Designing a small helical binder for FliS

The target is FliS from Desulfuromonadales, a flagellar secretion chaperone. Its binding site is a mostly helical surface of hydrophobic side chains mixed with polar and charged ones.

Target sequence: MNAFLNQYQNNQVSTASPERILIMLYDGAIRFANRAKESLAAGDMEGKVDGINRTIAIVTELSTTLDHKVGGQIAAELDALYGFMVRELSRANLKNDSKALESVDGLLRHLRETWVQAIEVVQQDRNNGVAGQRRQGESAAAAI

The starting binder has two helices and 64 residues: SKASDAAVSELVKETKSFIKLVKEVKESKDDSEESKKKKKKLADFVEARARGVEKLFKELFEDD

Structure prediction before any mutation:
């Protein structure tokens, strides 16, 4: 997790909404997975290991912060996918398998886009379903 | 390559419920009770996800 914060300044994280931070986590994981892929292609084994380990750290946090009571089957499916990603990243590290890194990259991008759509739909529905704006949410974002 | 393609296809299948719910809410234009339930389910999950992420970052800041 500290590796994620190193790619962002603390004030960017402290002023971002939780939904924005979720997308930033996916972007960080994608960036580290691509760095690992580039390092592997260049024969830089230290950079490969570092990028893979940083990707695993973010994916593990995405897994452990799921709410299974609220998410039910959706959370279980996402958790299984995160577990698959960790196994693929471990295999890529051990076997120098660039295709495993490409698979994880594709999955992360797909999930990222699905979350972007979910957040947009929820925000649009709130605006349509409430005549006024939610002051607490807007206030928190503006205060930082 | 073929193993990677099969793995990605299988795991897109594993997220089918999430993708389906998001698509159904995006495409819903009525105020039926079924449509309202799907919107609430998605909204509750997005909020729970946000709380989990927020809790994670509160713990990081408290360590400083």
């Amino acid at each position: 997790m500290n590796a994620f914060l190193n790619q962002y300044q603390n004030n960017q994280v402290s002023t971002a909404s939780p939904e924005r931070i979720l997308i930033m986590l996916y972007d960080g994981a994608i960036r580290f997975a691509n760095r690992a892929k580039e390092s592997l292609a260049a024969g830089d084994m230290e950079g490969k290991v570092d990028g893979i380990n940083r990707t695993i750290a973010i994916v593990t946090e995405l897994s452990t912060t799921l709410d299974h009571k609220v998410g039910g089957q959706i959370a279980a499916e996402l958790d299984a996918l995160y577990g698959f990603m960790v196994r693929e990243l471990s295999r890529a590290n051990l076997k120098n398998d660039s295709k495993a890194l490409e698979s994880v990259d594709g999955l992360l991008r797909h999930l990222r886009e699905t979350w972007v759509q979910a957040i947009e739909v929820v925000q649009q529905d709130r605006n349509n379903g409430v005549a006024g704006q939610r002051r607490q949410g807007e206030s928190a974002a503006a205060a930082i | 390559s073929k193993a990677s393609d099969a793995a990605v296809s299988e795991l897109v299948k594993e997220t089918k419920s999430f993708i389906k719910l998001v698509k159904e809410v995006k495409e819903s234009k009525d105020d039926s009770e079924e449509s309202k339930k799907k919107k609430k389910k998605l909204a509750d999950f997005v909020e729970a996800r946000a709380r989990g992420v927020e809790k994670l970052f509160k713990e990081l800041f408290e360590d400083d």

All structures and effects on binding here are computed, not measured, and may be mistaken. Each variant is made from and compared with the incumbent, the best design so far, and changes are always to the binder.

Lysine in place of Glu14, in the first helix, is predicted to improve binding. The glutamate grazes the target's Glu77 and Ala80, and the lysine only Glu77. Reversing the charge probably relieves repulsion from that acidic neighbour. This variant becomes the incumbent.

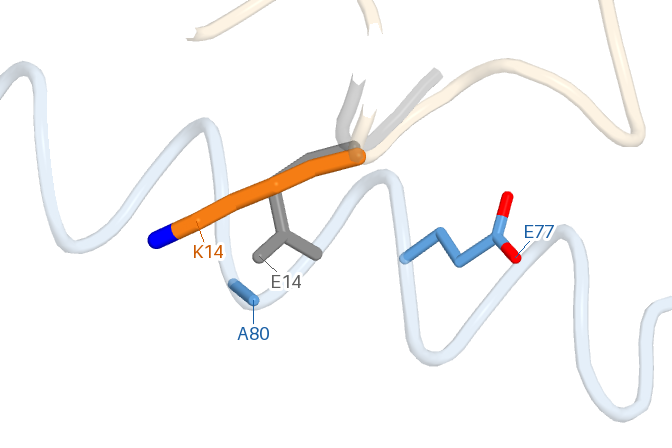
Lysine in place of Glu14 near target Glu77 and Ala80, with the old side chain gray, the new one orange and target residues blue. In every panel, a dashed line is a polar contact in that particular model; the text follows the consensus of the predictions, so the two can differ.

Proline in place of Asp44, isoleucine in place of both Phe45 and Phe57, and methionine in place of Ala50 are predicted to impair binding severely. No reliable pose emerges. Previously, Phe45 lies against target Ile74, Leu78 and Trp115, and Phe57 against target Phe4, Ile21 and Leu25. Losing both rings could be costly, and proline may distort the second helix, where all four changes sit.

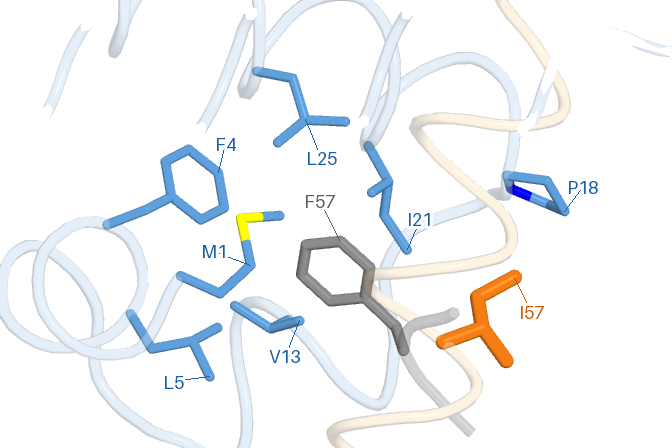
Isoleucine in place of Phe57, overlaid on the earlier pose, near target Phe4, Ile21 and Leu25.

Serine in place of Ala48, in the second helix, leaves predicted binding about the same. Both small side chains rest on the target's Asp67 and Val70, and the incumbent stays.

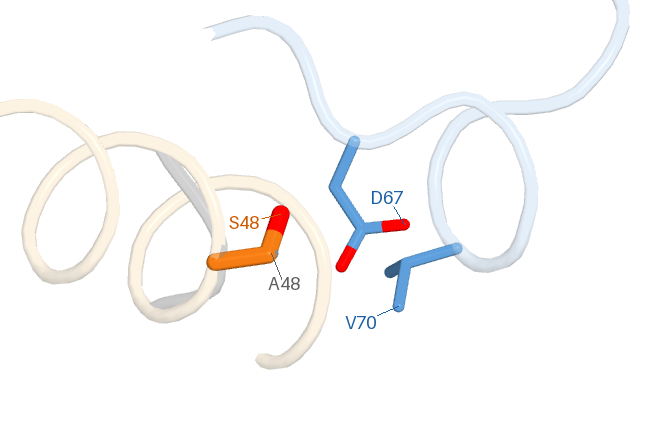
Serine in place of Ala48 beside target Asp67 and Val70.

With tyrosine in place of Ser17 and phenylalanine in place of Val53, one in each helix, the predicted effect is strongly negative. Tyrosine reaches target Gln73 and Ile74 but gives up serine's side-chain hydrogen bond to Glu77. Phenylalanine leaves target Ile21 for Leu62 and Thr65, and may be too bulky here. Either change could be responsible.

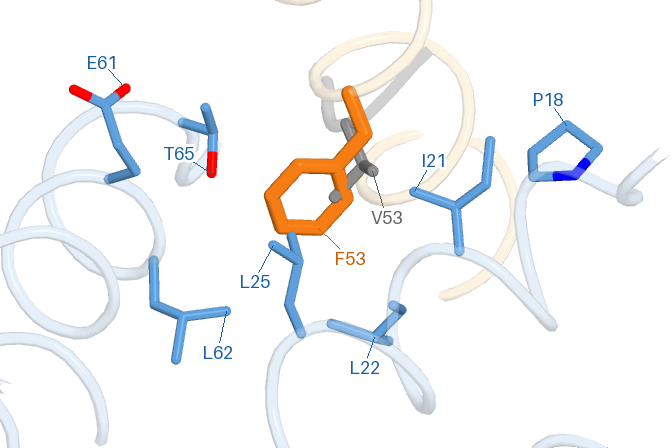
Phenylalanine in place of Val53 among target Ile21, Leu22, Leu25, Leu62 and Thr65.

A variant with phenylalanine in place of Leu42, arginine in place of Val53, asparagine in place of Glu54 and aspartate in place of Phe57 is expected to be a much weaker binder. It cannot be placed with confidence. In the incumbent's second helix, Val53 and Phe57 cover target Ile21 and Leu25, a nonpolar patch where burying charges is probably expensive.

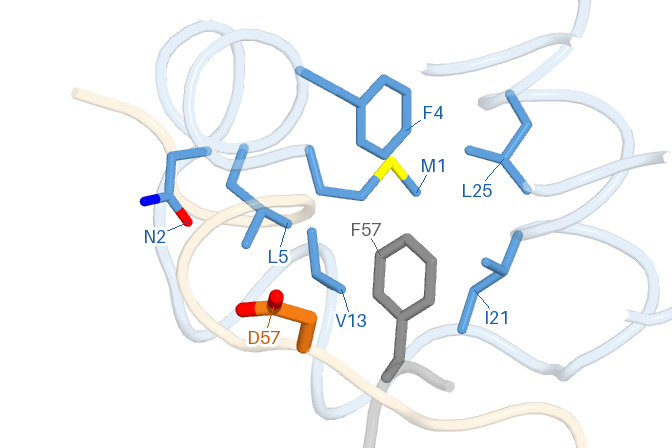
Aspartate in place of Phe57, overlaid on the earlier pose, near target Phe4, Leu5, Ile21 and Leu25.

Glutamine in place of Arg49 and alanine in place of Val53, both in the second helix, are predicted to boost binding. Glutamine keeps the hydrogen bond to target Thr65 and the contact with Trp115, while bonding to the backbone of Thr65 and Asp67 instead of Leu62. Alanine still meets target Ile21 and Leu22, though not Leu25. Less bulk and less buried charge may let the helix settle better. Both changes pass into the incumbent.

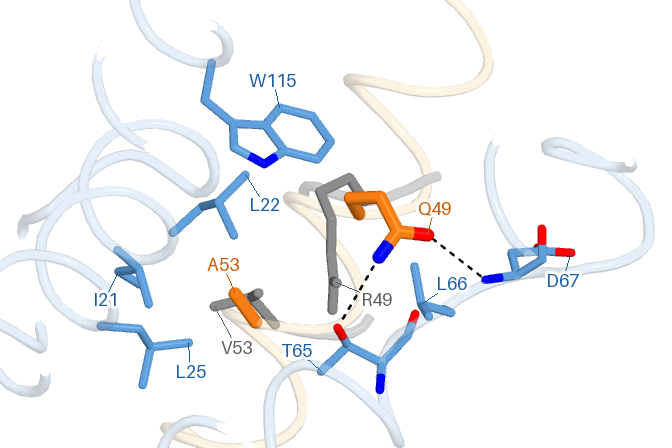
Glutamine in place of Arg49 and alanine in place of Val53, with target Ile21, Leu22, Thr65, Asp67 and Trp115.

Isoleucine in place of Phe61, late in the second helix, has little predicted effect and is not kept. Contacts with target Leu5 and Val13 disappear, suggesting that they contribute little.

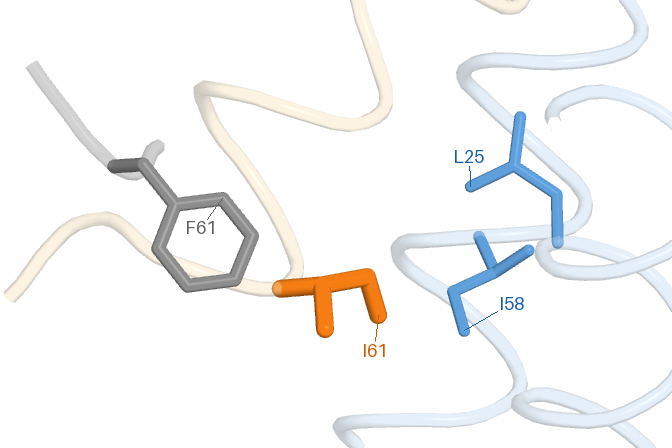
Isoleucine in place of Phe61, with the old binder overlaid on the new pose, and target Leu25 and Ile58.

Asparagine in place of Lys2 is about level by the score, so the incumbent stands. Neither residue, at the start of the first helix, makes lasting contact with the target.

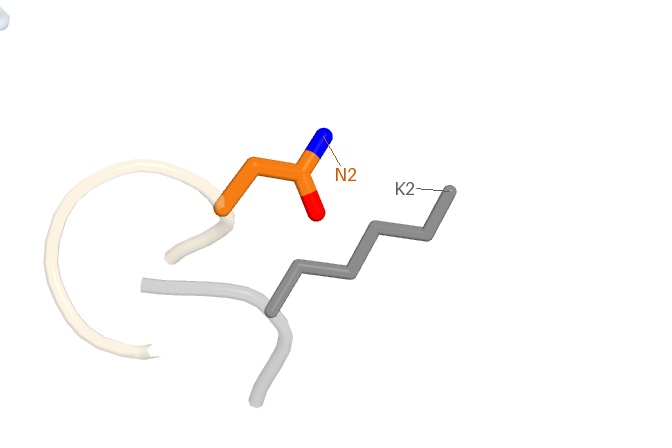
Asparagine in place of Lys2, with no target residue close enough to draw.

Leucine in place of both Ala7 and Asp64, glutamine in place of Thr15 and isoleucine in place of Phe18 make a variant far inferior by the score. From the first helix, Phe18 spans target Ile74, Leu78, Leu111, Thr114, Trp115 and Ala118, whereas isoleucine retains only Ile74 and Thr114. Glutamine also loses threonine's contact with target Leu78. Poorer packing here is a plausible cause, although no change is isolated.

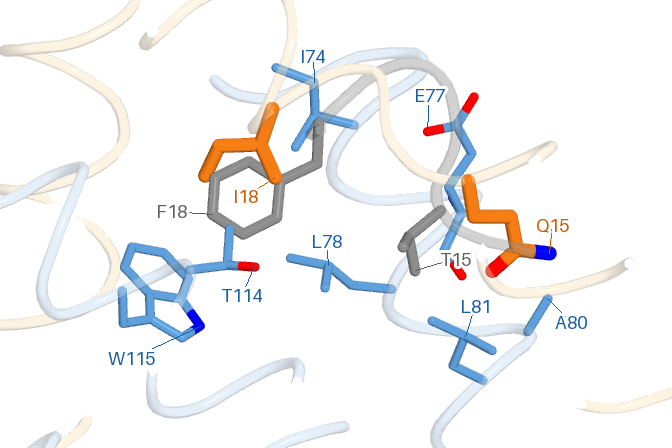
Isoleucine in place of Phe18 and glutamine in place of Thr15, near target Ile74, Leu78, Leu81 and Trp115.

For aspartate in place of Glu47, in the second helix, the predicted effect is neutral. The incumbent's glutamate has no stable partner, and aspartate approaches the like-charged target Glu19 at no evident cost. Glutamate stays.

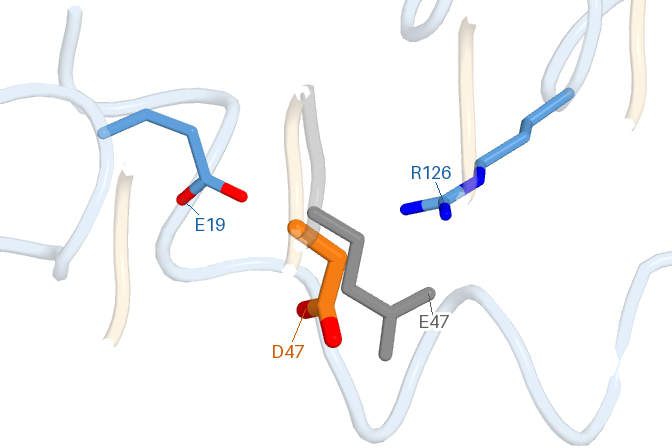
Aspartate in place of Glu47, with target Glu19 and Arg126.

Leucine in place of Val12 and threonine in place of Val22, both in the first helix, are predicted to diminish binding greatly. Leucine gains contacts with target Leu107 and His110 where valine has no steady ones, and threonine preserves those with Gln117 and Ala118. The contacts do not explain the drop.

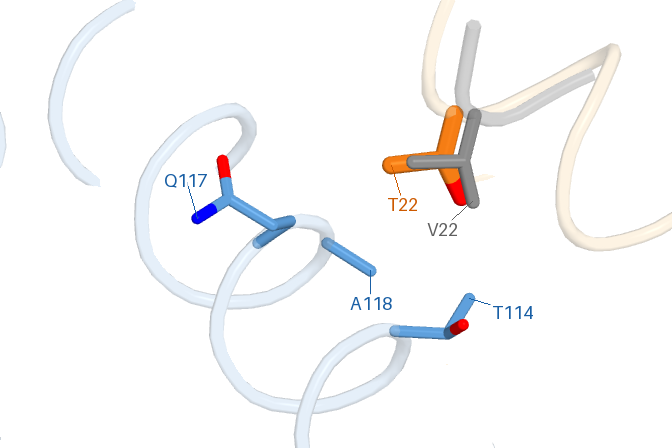
Threonine in place of Val22 beside target Thr114, Gln117 and Ala118.

Isoleucine in place of Leu60, near the end of the second helix, is expected to bind about as well and is not adopted. Both isomers lean on the target's Met1 and Leu5.

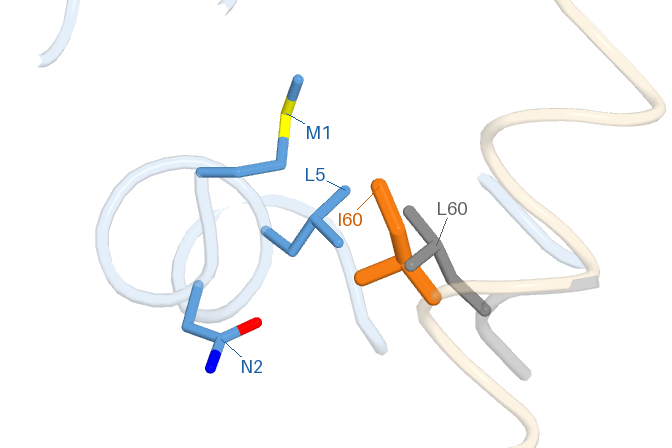
Isoleucine in place of Leu60 near target Met1, Asn2 and Leu5.

Valine in place of Phe18, arginine in place of Lys26, glutamine in place of Asp31 and aspartate in place of Glu47 have a large negative predicted effect. Like isoleucine before it, valine reaches only target Ile74 and Thr114. Arginine loses lysine's hydrogen bond to target Gln117. Loop position 31 stays clear of the target and Asp47 is neutral alone, so suspicion falls on the two first-helix changes.

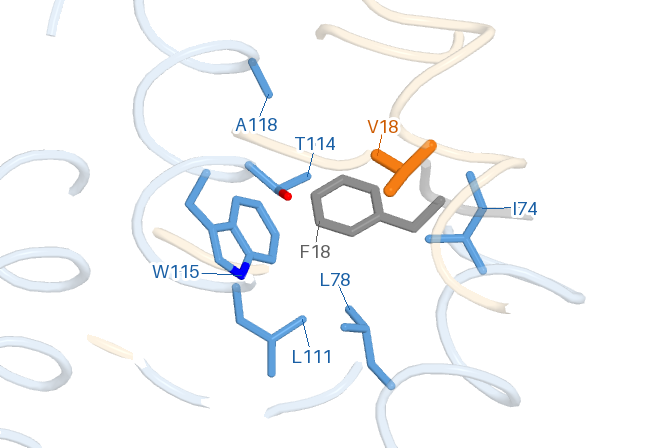
Valine in place of Phe18 among target Ile74, Leu78, Thr114 and Trp115.

With arginine in place of both Phe18 and Lys26, glutamate in place of Lys39 and phenylalanine in place of Leu42, the design is expected to be a far weaker binder. Its pose is too uncertain to read. Judging from the incumbent, Arg18 would bring charge into a hydrophobic groove, and Glu39 would turn the second helix's salt bridge with target Asp125 into repulsion.

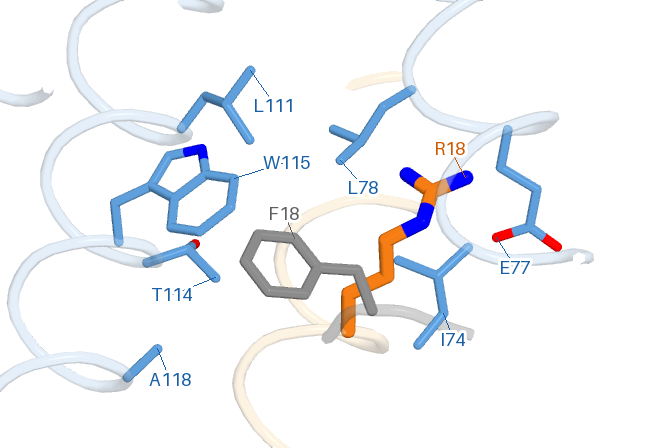
Arginine in place of Phe18, overlaid on the earlier pose, near target Ile74, Leu78 and Trp115.

Threonine in place of Leu60 and isoleucine in place of Phe61 hardly alter predicted binding, and the incumbent remains. Threonine lets go of target Met1 and Leu5, while isoleucine keeps only Val13. This end of the helix again seems tolerant.

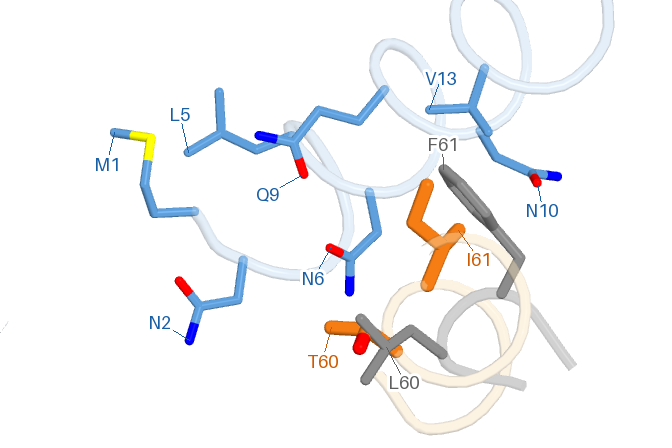
Threonine in place of Leu60 and isoleucine in place of Phe61, near target Met1, Leu5 and Val13.

Lysine in place of Ala7, leucine in place of Phe18, threonine in place of Val22 and phenylalanine in place of Leu56 give a variant that is superior by the score and becomes the incumbent. Lysine trades target Gly106 for Phe84, and threonine adds target Val121. In the second helix, Phe56 keeps target Glu61 and exchanges Thr65 for Leu25 and Ile58, nonpolar partners that suit a ring.

Leu18 covers less than phenylalanine but, unlike isoleucine or valine, still reaches target Trp115, perhaps because it branches farther from the backbone. No single change can take the credit. Thr22 is tolerated here, which hints that Leu12 is the trouble in their earlier pairing.

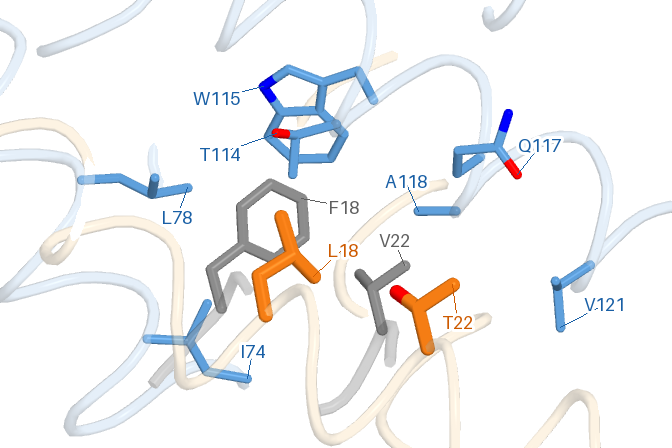
Leucine in place of Phe18 and threonine in place of Val22, with target Ile74, Trp115, Gln117 and Val121.

Isoleucine in place of both Phe45 and Asp64 is predicted to impair binding. In the second helix, Ile45 holds target Gly71, Ile74 and Trp115 but loses Leu66, Asp67, Ala75 and Leu78. At the binder's tail, Ile64 swaps a hydrogen bond to target Asn2 for contact with Leu5. An underfilled pocket at position 45 seems likely, though the tail may contribute.

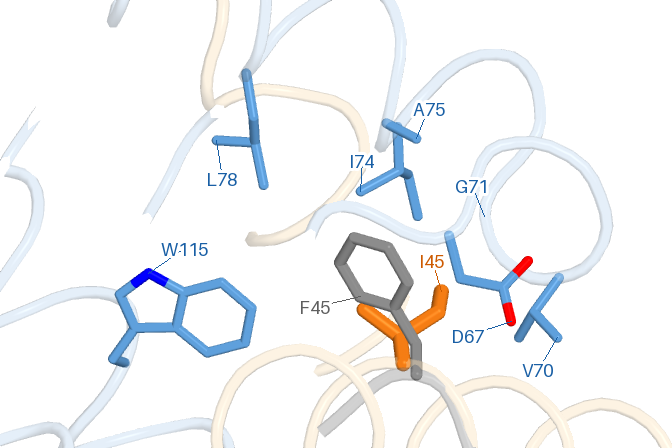
Isoleucine in place of Phe45 among target Gly71, Ile74, Ala75, Leu78 and Trp115.

The best design overall carries Lys7, Lys14, Leu18, Thr22, Gln49, Ala53 and Phe56. It has a confidently modelled interface and is expected to be a far stronger binder than the start.

Its sequence: SKASDAKVSELVKKTKSLIKLTKEVKESKDDSEESKKKKKKLADFVEAQARGAEKFFKELFEDD

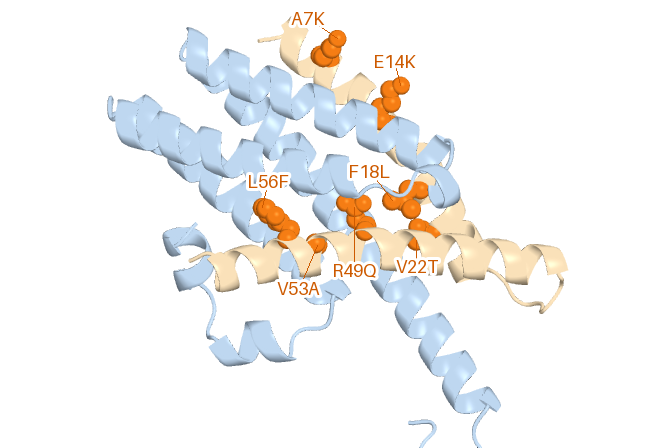
The final complex, with the target pale blue, the binder pale orange and side chains that differ from the start as orange spheres.

Against FliS, the predictions favor hydrophobic packing from both binder helices, though much of the evidence comes from combined changes. Position 18 suits leucine or phenylalanine reaching target Trp115, and position 45 a ring against target Ile74, Leu78 and Trp115. Rings at 56 and 57, beside a small residue at 53, cover the target's patch around Leu25. Among polar residues, the predictions favor Gln49 bonding to target Thr65, Ser17 and Lys14 beside target Glu77, and Lys39 paired with target Asp125.

Binder positions 2, 47, 48, 60 and 61 tolerate the changes tried. The predictions argue against charge at 18, 53 or 57, isoleucine or valine at 18, extra bulk at 12 or 53, loss of the ring at 45, and proline within the second helix.